# Reviewing a minibinder against a DUF1566 domain-containing protein

The target is a DUF1566 domain-containing protein from Gammaproteobacteria, possibly one domain of it.

Target sequence: MPISIIRPRHLLGLVFISLGLAGCDFYATAPSCLDYFEPGDRSGFITDDNGLAKQTATDTLWYRCAAGQRFSGARCQGDPTKLDWDGAMAYAQEFAEKSGKAWRIANNEEMQSIQQSACQSPSVNPNVFKGIEVNNYWTSSETWSHDSLRCSTYLFQGTMYCRQARNTELPFLLVLDRKG

Its site consists mostly of loops, with some strand surface, and mixes aromatic, polar and charged side chains. The 94-residue minibinder meets it with two helices.

Starting binder: SDTEEVIEIIKEDIQFLKQVIKTTRIQIKVVKKEKKIAQDSGEKELARQLHKKEKILKLKLYYTKKPLKQKFKQLKDFKQKRREERIARGEPPD

Folding the sequences together gives this model.
């Protein structure tokens, strides 16, 4: 903002983030992504009204809601389905079969690619992914160390966590493989 | 054993989450004090920014407590799994 100190959140954001004060962790708090994005700002995605979002950097196709919710009226309706890892994998397979489309649970790399670095809580663009509950979300990635553990992403700040007990009931996000 | 290793992993992650909670509580106390000073000094925009930071830290605290509660449940479940495995091998359960 050209005018001044009258717009202090822009000034504070630049000054406090960059100053490196003693105990800088006390002041380096990212805003909520709900406040960070202007309405309609869908940066990095092309969305439709049927609940799909294409990620422009990778052409990855995302369902804009947590699995179990229905995209309607520019919102995600209903409660997310929360299942253990095996149940979530089975749900995605059934969803693919019923739709006739190659739906699956997002893997670690895909989940990381939608995380925001400048905002959090939830750590995704809320104009693209609607009404996302802050929680751990399963990924399809497996850990090599322990069969009882699987990977999730914590959507408070986008942390990948591969020490998640496999029997934990968590929500998850879906991607659609292109068929050409 | 694999169950024993997973129990130790869960315990480590509980300790980490407890530390995050402790640090976040301290940050909230500091921000609340700074907000009060700004309010008393008539620094209305600074007070507003500190209030936003306070709200974000309270959300961080809330969303750190939820995974911690999940970890305590997981620990209980894996300790029971360990007990059952030991009994199946003819060993003491604890």
């Amino acid at each position: 903002m050209p005018i001044s100190i009258i717009r202090p959140r822009h000034l504070l954001g630049l000054v406090f983030i960059s100053l490196g004060l003693a105990g800088c962790d006390f002041y380096a708090t990212a805003p909520s992504c709900l406040d960070y994005f202007e309405p309609g700002d869908r940066s990095g995605f092309i969305t439709d009204d049927n609940g799909l979002a294409k990620q422009t950097a990778t052409d990855t196709l995302w369902y804009r809601c947590a699995a179990g919710q229905r995209f309607s009226g520019a919102r995600c309706q209903g409660d997310p389905t929360k299942l253990d890892w095996d149940g979530a994998m089975a749900y995605a397979q059934e969803f693919a079969e019923k739709s006739g489309k190659a739906w699956r649970i997002a893997n670690n790399e895909e989940m990381q690619s939608i995380q925001q670095s400048a905002c959090q809580s939830p750590s995704v663009n809320p104009n693209v992914f609607k009404g996302i509950e802050v929680n751990n979300y399963w990924t399809s990635s497996e850990t090599w160390s322990h069969d009882s553990l699987r990977c999730s992403t914590y959507l408070f700040q986008g942390t990948m966590y591969c020490r998640q007990a496999r029997n934990t009931e968590l929500p998850f996000l879906l991607v659609l493989d292109r068929k050409g | 054993s694999d169950t024993e290793e997973v129990i130790e992993i869960i315990k480590e992650d509980i300790q980490f989450l407890k530390q995050v909670i402790k640090t976040t509580r301290i940050q909230i106390k500091v921000v609340k004090k700074e907000k009060k000073i700004a309010q008393d000094s008539g620094e209305k925009e600074l007070a507003r920014q500190l209030h936003k930071k306070e709200k974000i830290l309270k959300l961080k605290l809330y969303y750190t407590k939820k995974p911690l509660k999940q970890k305590f449940k997981q620990l209980k479940d894996f300790k029971q799994k360990r007990r059952e495995e030991r009994i199946a091998r003819g060993e003491p359960p604890d």

All structures and effects described here come from computation, not experiment. Mutations are always in the binder, and the starting design is the first lead.

## 1. Positions 52, 59 and 81

With K to M at position 52, L to Y at 59 and K to D at 81, predicted binding is improved. These second-helix residues hardly engage the target: Y59 only grazes its F156, and M52 and D81 make no lasting contact. The pose shifts, adding packing against target T29, H146 and T168, but no single mutation can be credited. This mutant becomes the current lead.

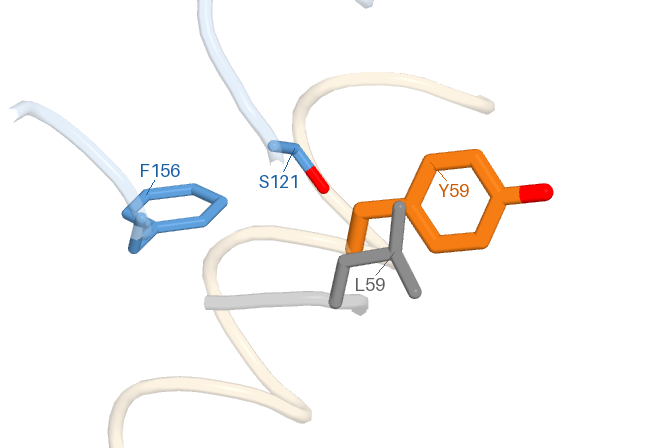
L to Y at position 59 near target S121 and F156, with the old side chain gray, the new one orange and target residues blue. Dashes in these pictures mark polar contacts in a single prediction; the discussion ignores those that don't recur across predictions.

## 2. Positions 2, 59 and 63

D to E at position 2, Y to L at 59 and Y to F at 63 leave predicted binding essentially unchanged. The longer E2 adds hydrogen bonds to target D147 and S148, while some packing elsewhere is lost. F63 keeps the tyrosine's contacts, suggesting the hydroxyl is dispensable. The current lead stays.

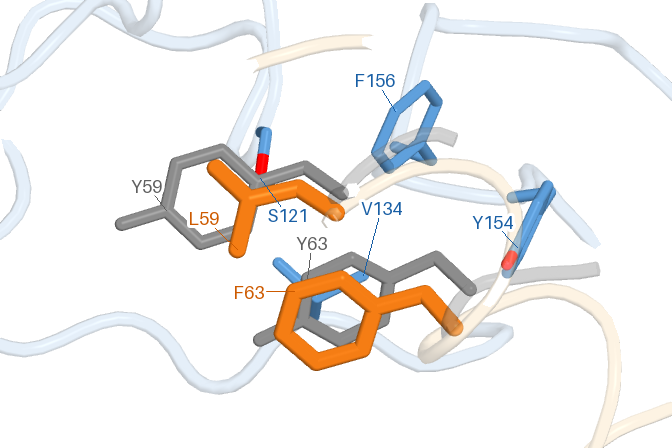
Y to F at 63 and Y to L at 59 near target V134, Y154 and F156, with the old binder overlaid on the new pose.

## 3. Positions 56 and 60

After I to L at position 56 and K to H at 60, predicted binding is sharply reduced, and no reliable pose emerges. In the current lead, I56 rests on target T29, A30 and P31, and K60 lies against target F156. Altered branching or the loss of lysine's long, flexible chain could spoil that fit.

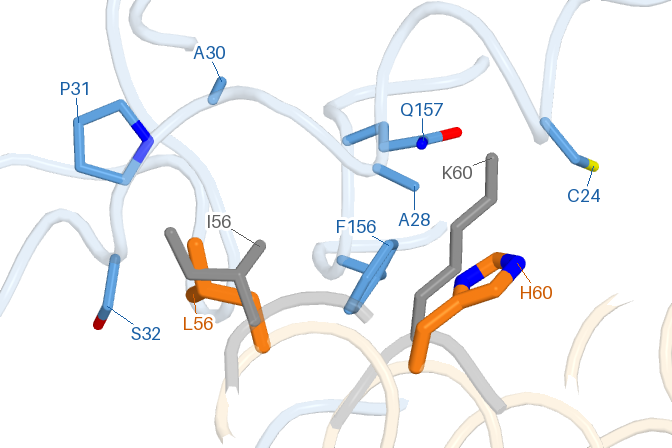
I to L at 56 and K to H at 60, with target A30, P31 and F156.

## 4. Positions 52 and 59

Reverting M to K at position 52 and Y to L at 59 reduces predicted binding. Their own contacts change little and do not explain this, though the shifted pose separates binder Q70 from target T168.

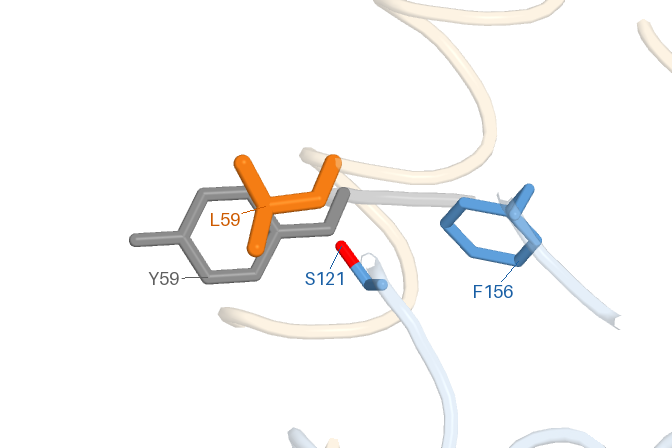
Y to L at 59 beside target S121 and F156.

## 5. Positions 9 and 59

I to R at position 9 with Y to K at 59 greatly reduces predicted binding. I9 packs against target R163, whereas R9 leaves it, plausibly through charge repulsion. K59 makes no stable contact, and the first helix also loses its E5 contacts with target H146 and its E12 salt bridge to target R163.

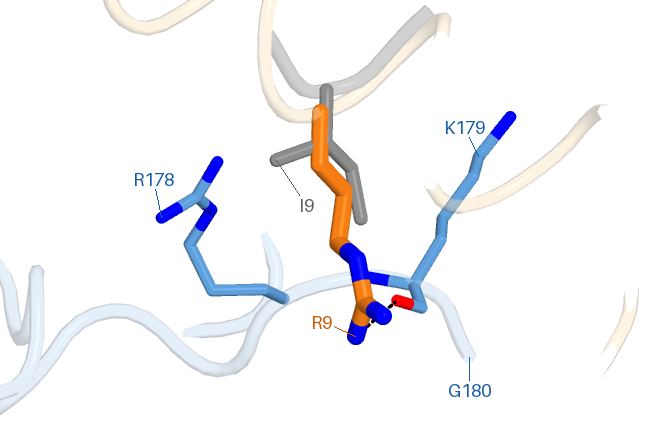
I to R at 9 near target R178 and K179, with the old binder overlaid on the new pose.

## 6. Positions 6, 16 and 56

For V to A at position 6, F to Y at 16 and I to L at 56, predicted binding is strongly reduced. The smaller A6 gives up valine's packing on target H146 and L149, and Y16 loses contact with target G13. L56 keeps isoleucine's partners, but it also appears in mutant 3, so it may contribute.

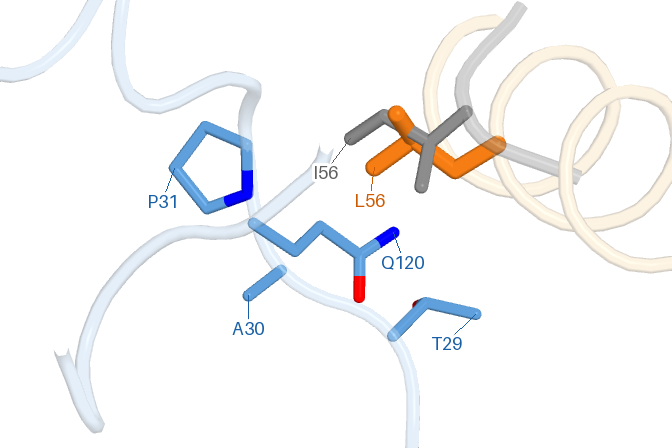
I to L at 56 against target T29, A30 and P31.

## 7. Positions 63, 66 and 70

Combining Y to F at position 63, K to Y at 66 and Q to H at 70 reduces predicted binding severely, leaving no dependable pose. Mutant 2 tolerates F63, so suspicion falls on the rings replacing flexible K66, near target E133, and Q70, against target T168.

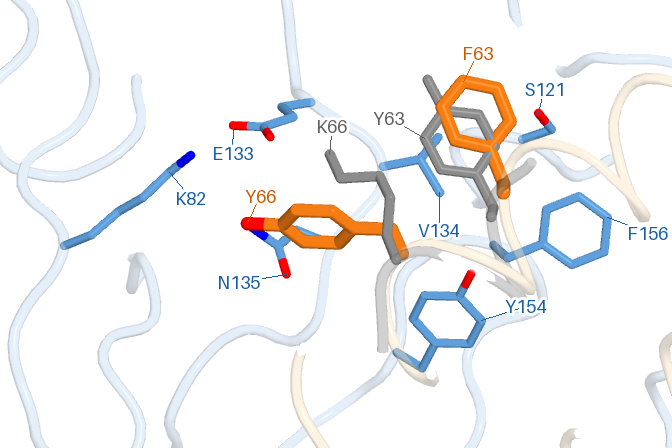
Y to F at 63 and K to Y at 66, with target E133, V134 and F156.

## 8. Positions 12, 26, 27 and 59

With E to D at position 12, I to N at 26, Q to D at 27 and Y to F at 59, predicted binding is about the same. The shorter D12 loses the salt bridge to target R163, and positions 26 and 27 release target F26. Those contacts appear expendable here, or are offset as binder Y63 gains packing on target Y154. The mutant is not adopted.

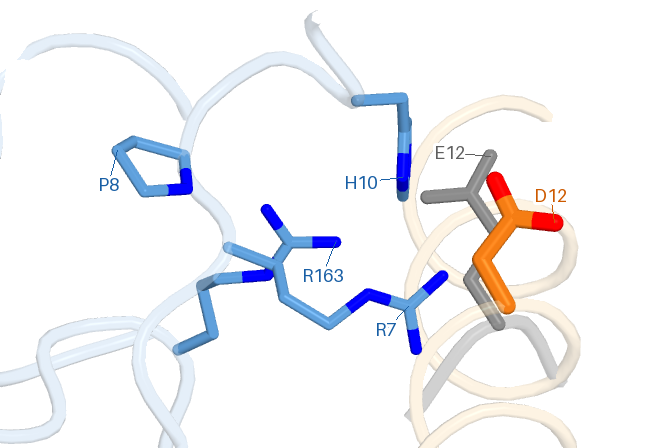
E to D at 12, with target R7 and R163.

## 9. Positions 12, 16 and 27

E to I at position 12, F to R at 16 and Q to W at 27 reduce predicted binding. Contacts with target R163, G13 and F26 weaken or vanish, and bulky W27 settles on target L19. Since mutant 8 tolerates similar losses at 12 and 27, the charge at 16 or the shifted pose may matter more.

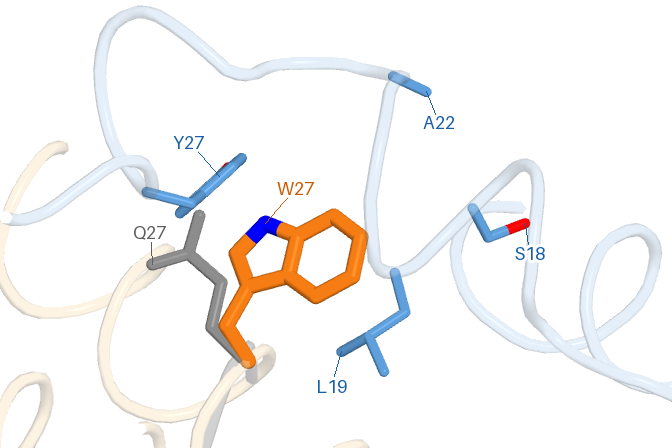
Q to W at 27 near target L19 and Y27, with the old binder overlaid on the new pose.

## 10. Positions 2, 70, 71 and 74

D to N at position 2, Q to L at 70, K to R at 71 and Q to V at 74 leave predicted binding roughly unchanged. N2 hydrogen-bonds to target H146, while L70, R71 and V74 retain packing on target T168, Y161 and A165, respectively. That packing may explain why losing several hydrogen bonds is tolerated. The current lead stands.

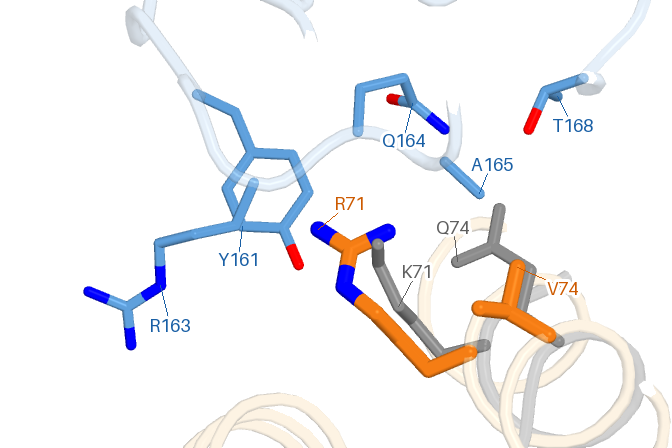
K to R at 71 and Q to V at 74, with target Y161, A165 and T168.

## 11. Positions 30 and 63

When V changes to A at position 30 and Y to M at 63, predicted binding is much reduced. A30 moves from target F26 to Y27. M63 still reaches target V134 but loses F156, suggesting that a flexible chain substitutes poorly for a ring, although the two mutations are not separated.

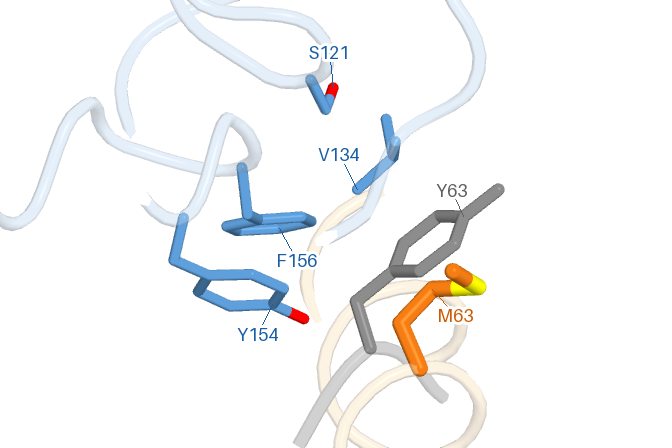
Y to M at 63 among target V134, Y154 and F156.

## 12. Positions 16 and 71

Following F to I at position 16 and K to L at 71, predicted binding is effectively unchanged. I16 trades target G13 for F26, perhaps compensating for L71, which cannot form lysine's hydrogen bonds and only brushes target Y161. Neither mutation is kept.

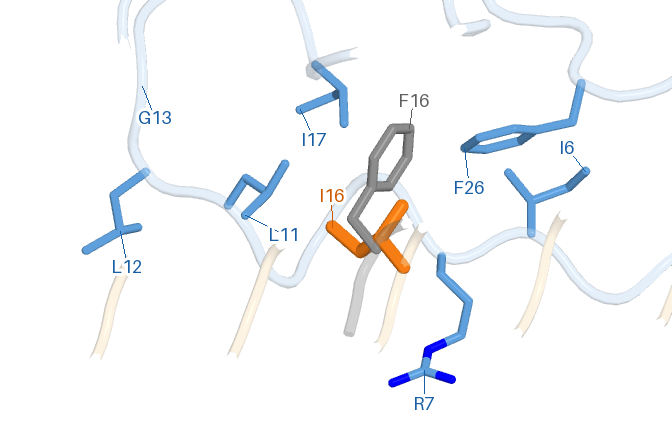
F to I at 16, with target G13 and F26.

## 13. Positions 2, 6, 16 and 59

D to S at position 2, V to M at 6, F to D at 16 and Y to L at 59 reduce predicted binding drastically. No trustworthy pose is found. Both residues packing beside binder E5 on target H146 are replaced, and position 16 turns from hydrophobic to charged; either change could be responsible.

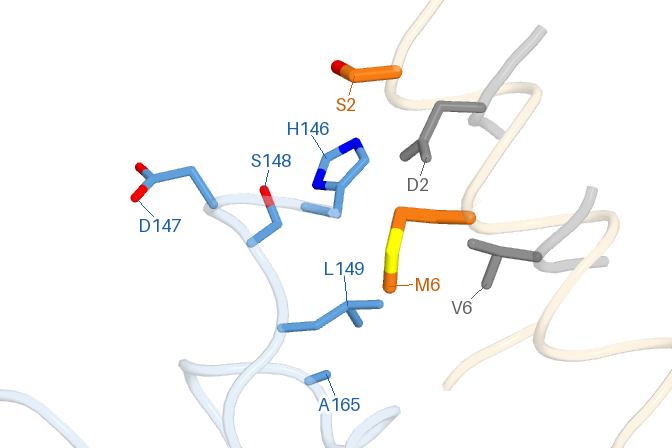
V to M at 6 and D to S at 2, with target H146, S148 and L149.

## 14. Positions 53, 63 and 70

With K to Y at position 53, Y to D at 63 and Q to R at 70, predicted binding is heavily reduced and the binder's placement is uncertain. Aspartate seems ill suited to the hydrophobic patch of target V134 and F156, though the mutations near target T29 and T168 may contribute.

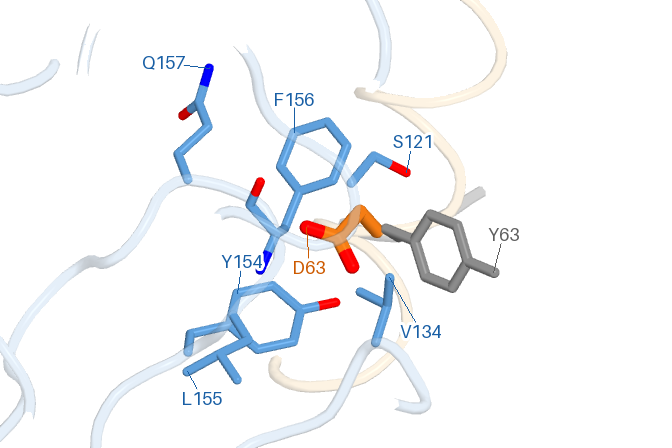
Y to D at 63, overlaid on the earlier pose beside target V134 and F156.

## 15. Positions 2, 5, 63 and 71

D to E at position 2, E to G at 5, Y to V at 63 and K to Y at 71 greatly reduce predicted binding, with no credible pose. Glycine removes the side chain bonded to target H146 and may destabilize the helix. Valine probably underfills the space beside target F156, and Y71 may crowd target Y161.

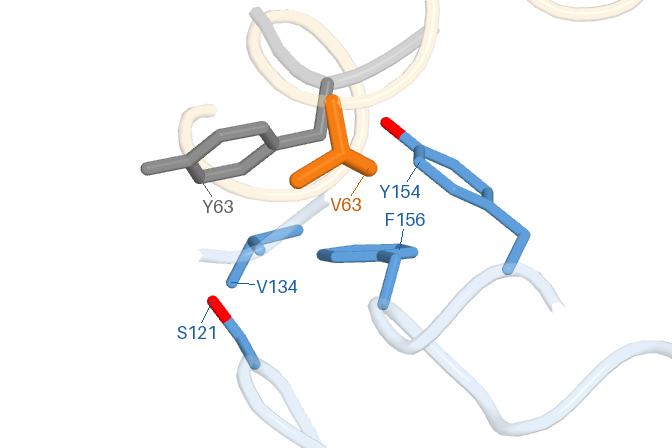
Y to V at 63, overlaid on the earlier pose beside target V134 and F156.

## 16. Positions 2, 52, 59 and 74

For D to E at position 2, M to K at 52, Y to L at 59 and Q to N at 74, predicted binding is improved. E2 again hydrogen-bonds to target S148 and the backbone of target D147. N74 keeps target A165 and T168 but releases Q164. The two reversions alone reduce predicted binding in mutant 4, pointing to E2, N74 or both as the source of the gain. This mutant becomes the current lead.

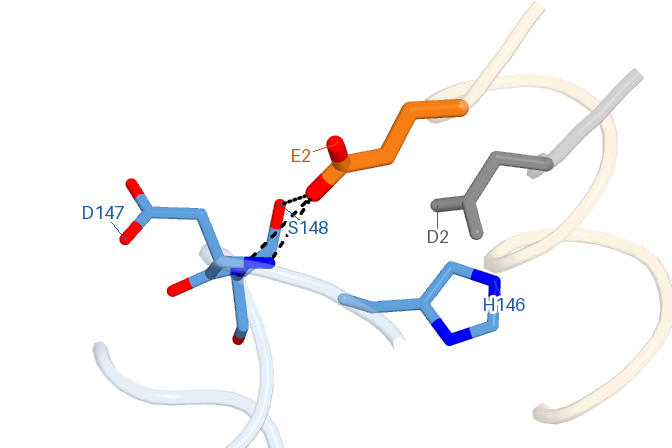
D to E at 2 beside target H146, D147 and S148.

## 17. Positions 23 and 67

T to I at position 23 with P to N at 67 improves predicted binding. N67 preserves packing on target Y154 and adds a hydrogen bond to target N136; removing proline may also relax the helix. I23 only skims target F26, but binder I26 and Q27 now pack there. Binder Y63 loses its backbone bond to target Y154. Both mutations are kept.

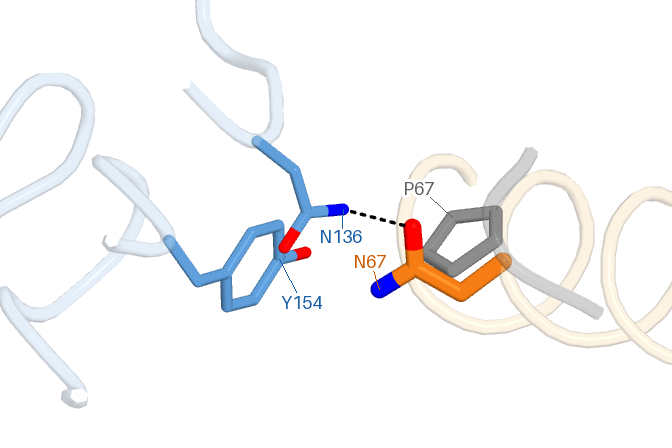
P to N at 67 beside target N136 and Y154.

## What the target wants

Mutant 17 is the best design overall, with a confidently modelled interface and predicted binding far better than the starting design's. It retains five mutations: D to E at 2, T to I at 23, P to N at 67, Q to N at 74 and K to D at 81.

Final binder: SETEEVIEIIKEDIQFLKQVIKITRIQIKVVKKEKKIAQDSGEKELARQLHKKEKILKLKLYYTKKNLKQKFKNLKDFKQDRREERIARGEPPD

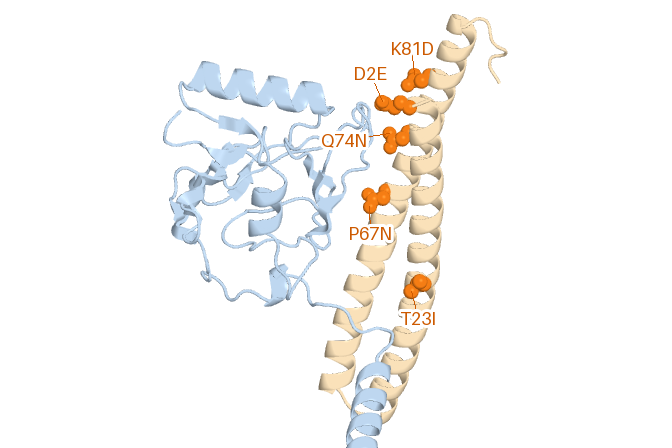
The final complex, with the target pale blue, the binder pale orange and side chains that differ from the start as orange spheres.

Because mutations come in groups, individual preferences remain inferences. On the first helix, the predictions favor glutamates at 2 and 5 for hydrogen bonding to the target's H146–S148 loop, and compact hydrophobic residues at 6 and 9 against target L149 and R163. Binder D13 pairs with target R163 and Y161, and positions 26, 27, 30 and 31 cover target F26 and Y27, though these are less well tested.

On the second helix, the predictions favor isoleucine at 56 against the target's T29–S32 loop, lysine at 60 against target F156, and an aromatic ring at 63 over target V134 and F156. Asparagines at 67 and 74 suit target N136 and T168, while 71 and 74 tolerate some variation.

The predictions argue against shrinking residues 5 and 6, placing positive charge at 9, charging position 16, or removing the ring at 63.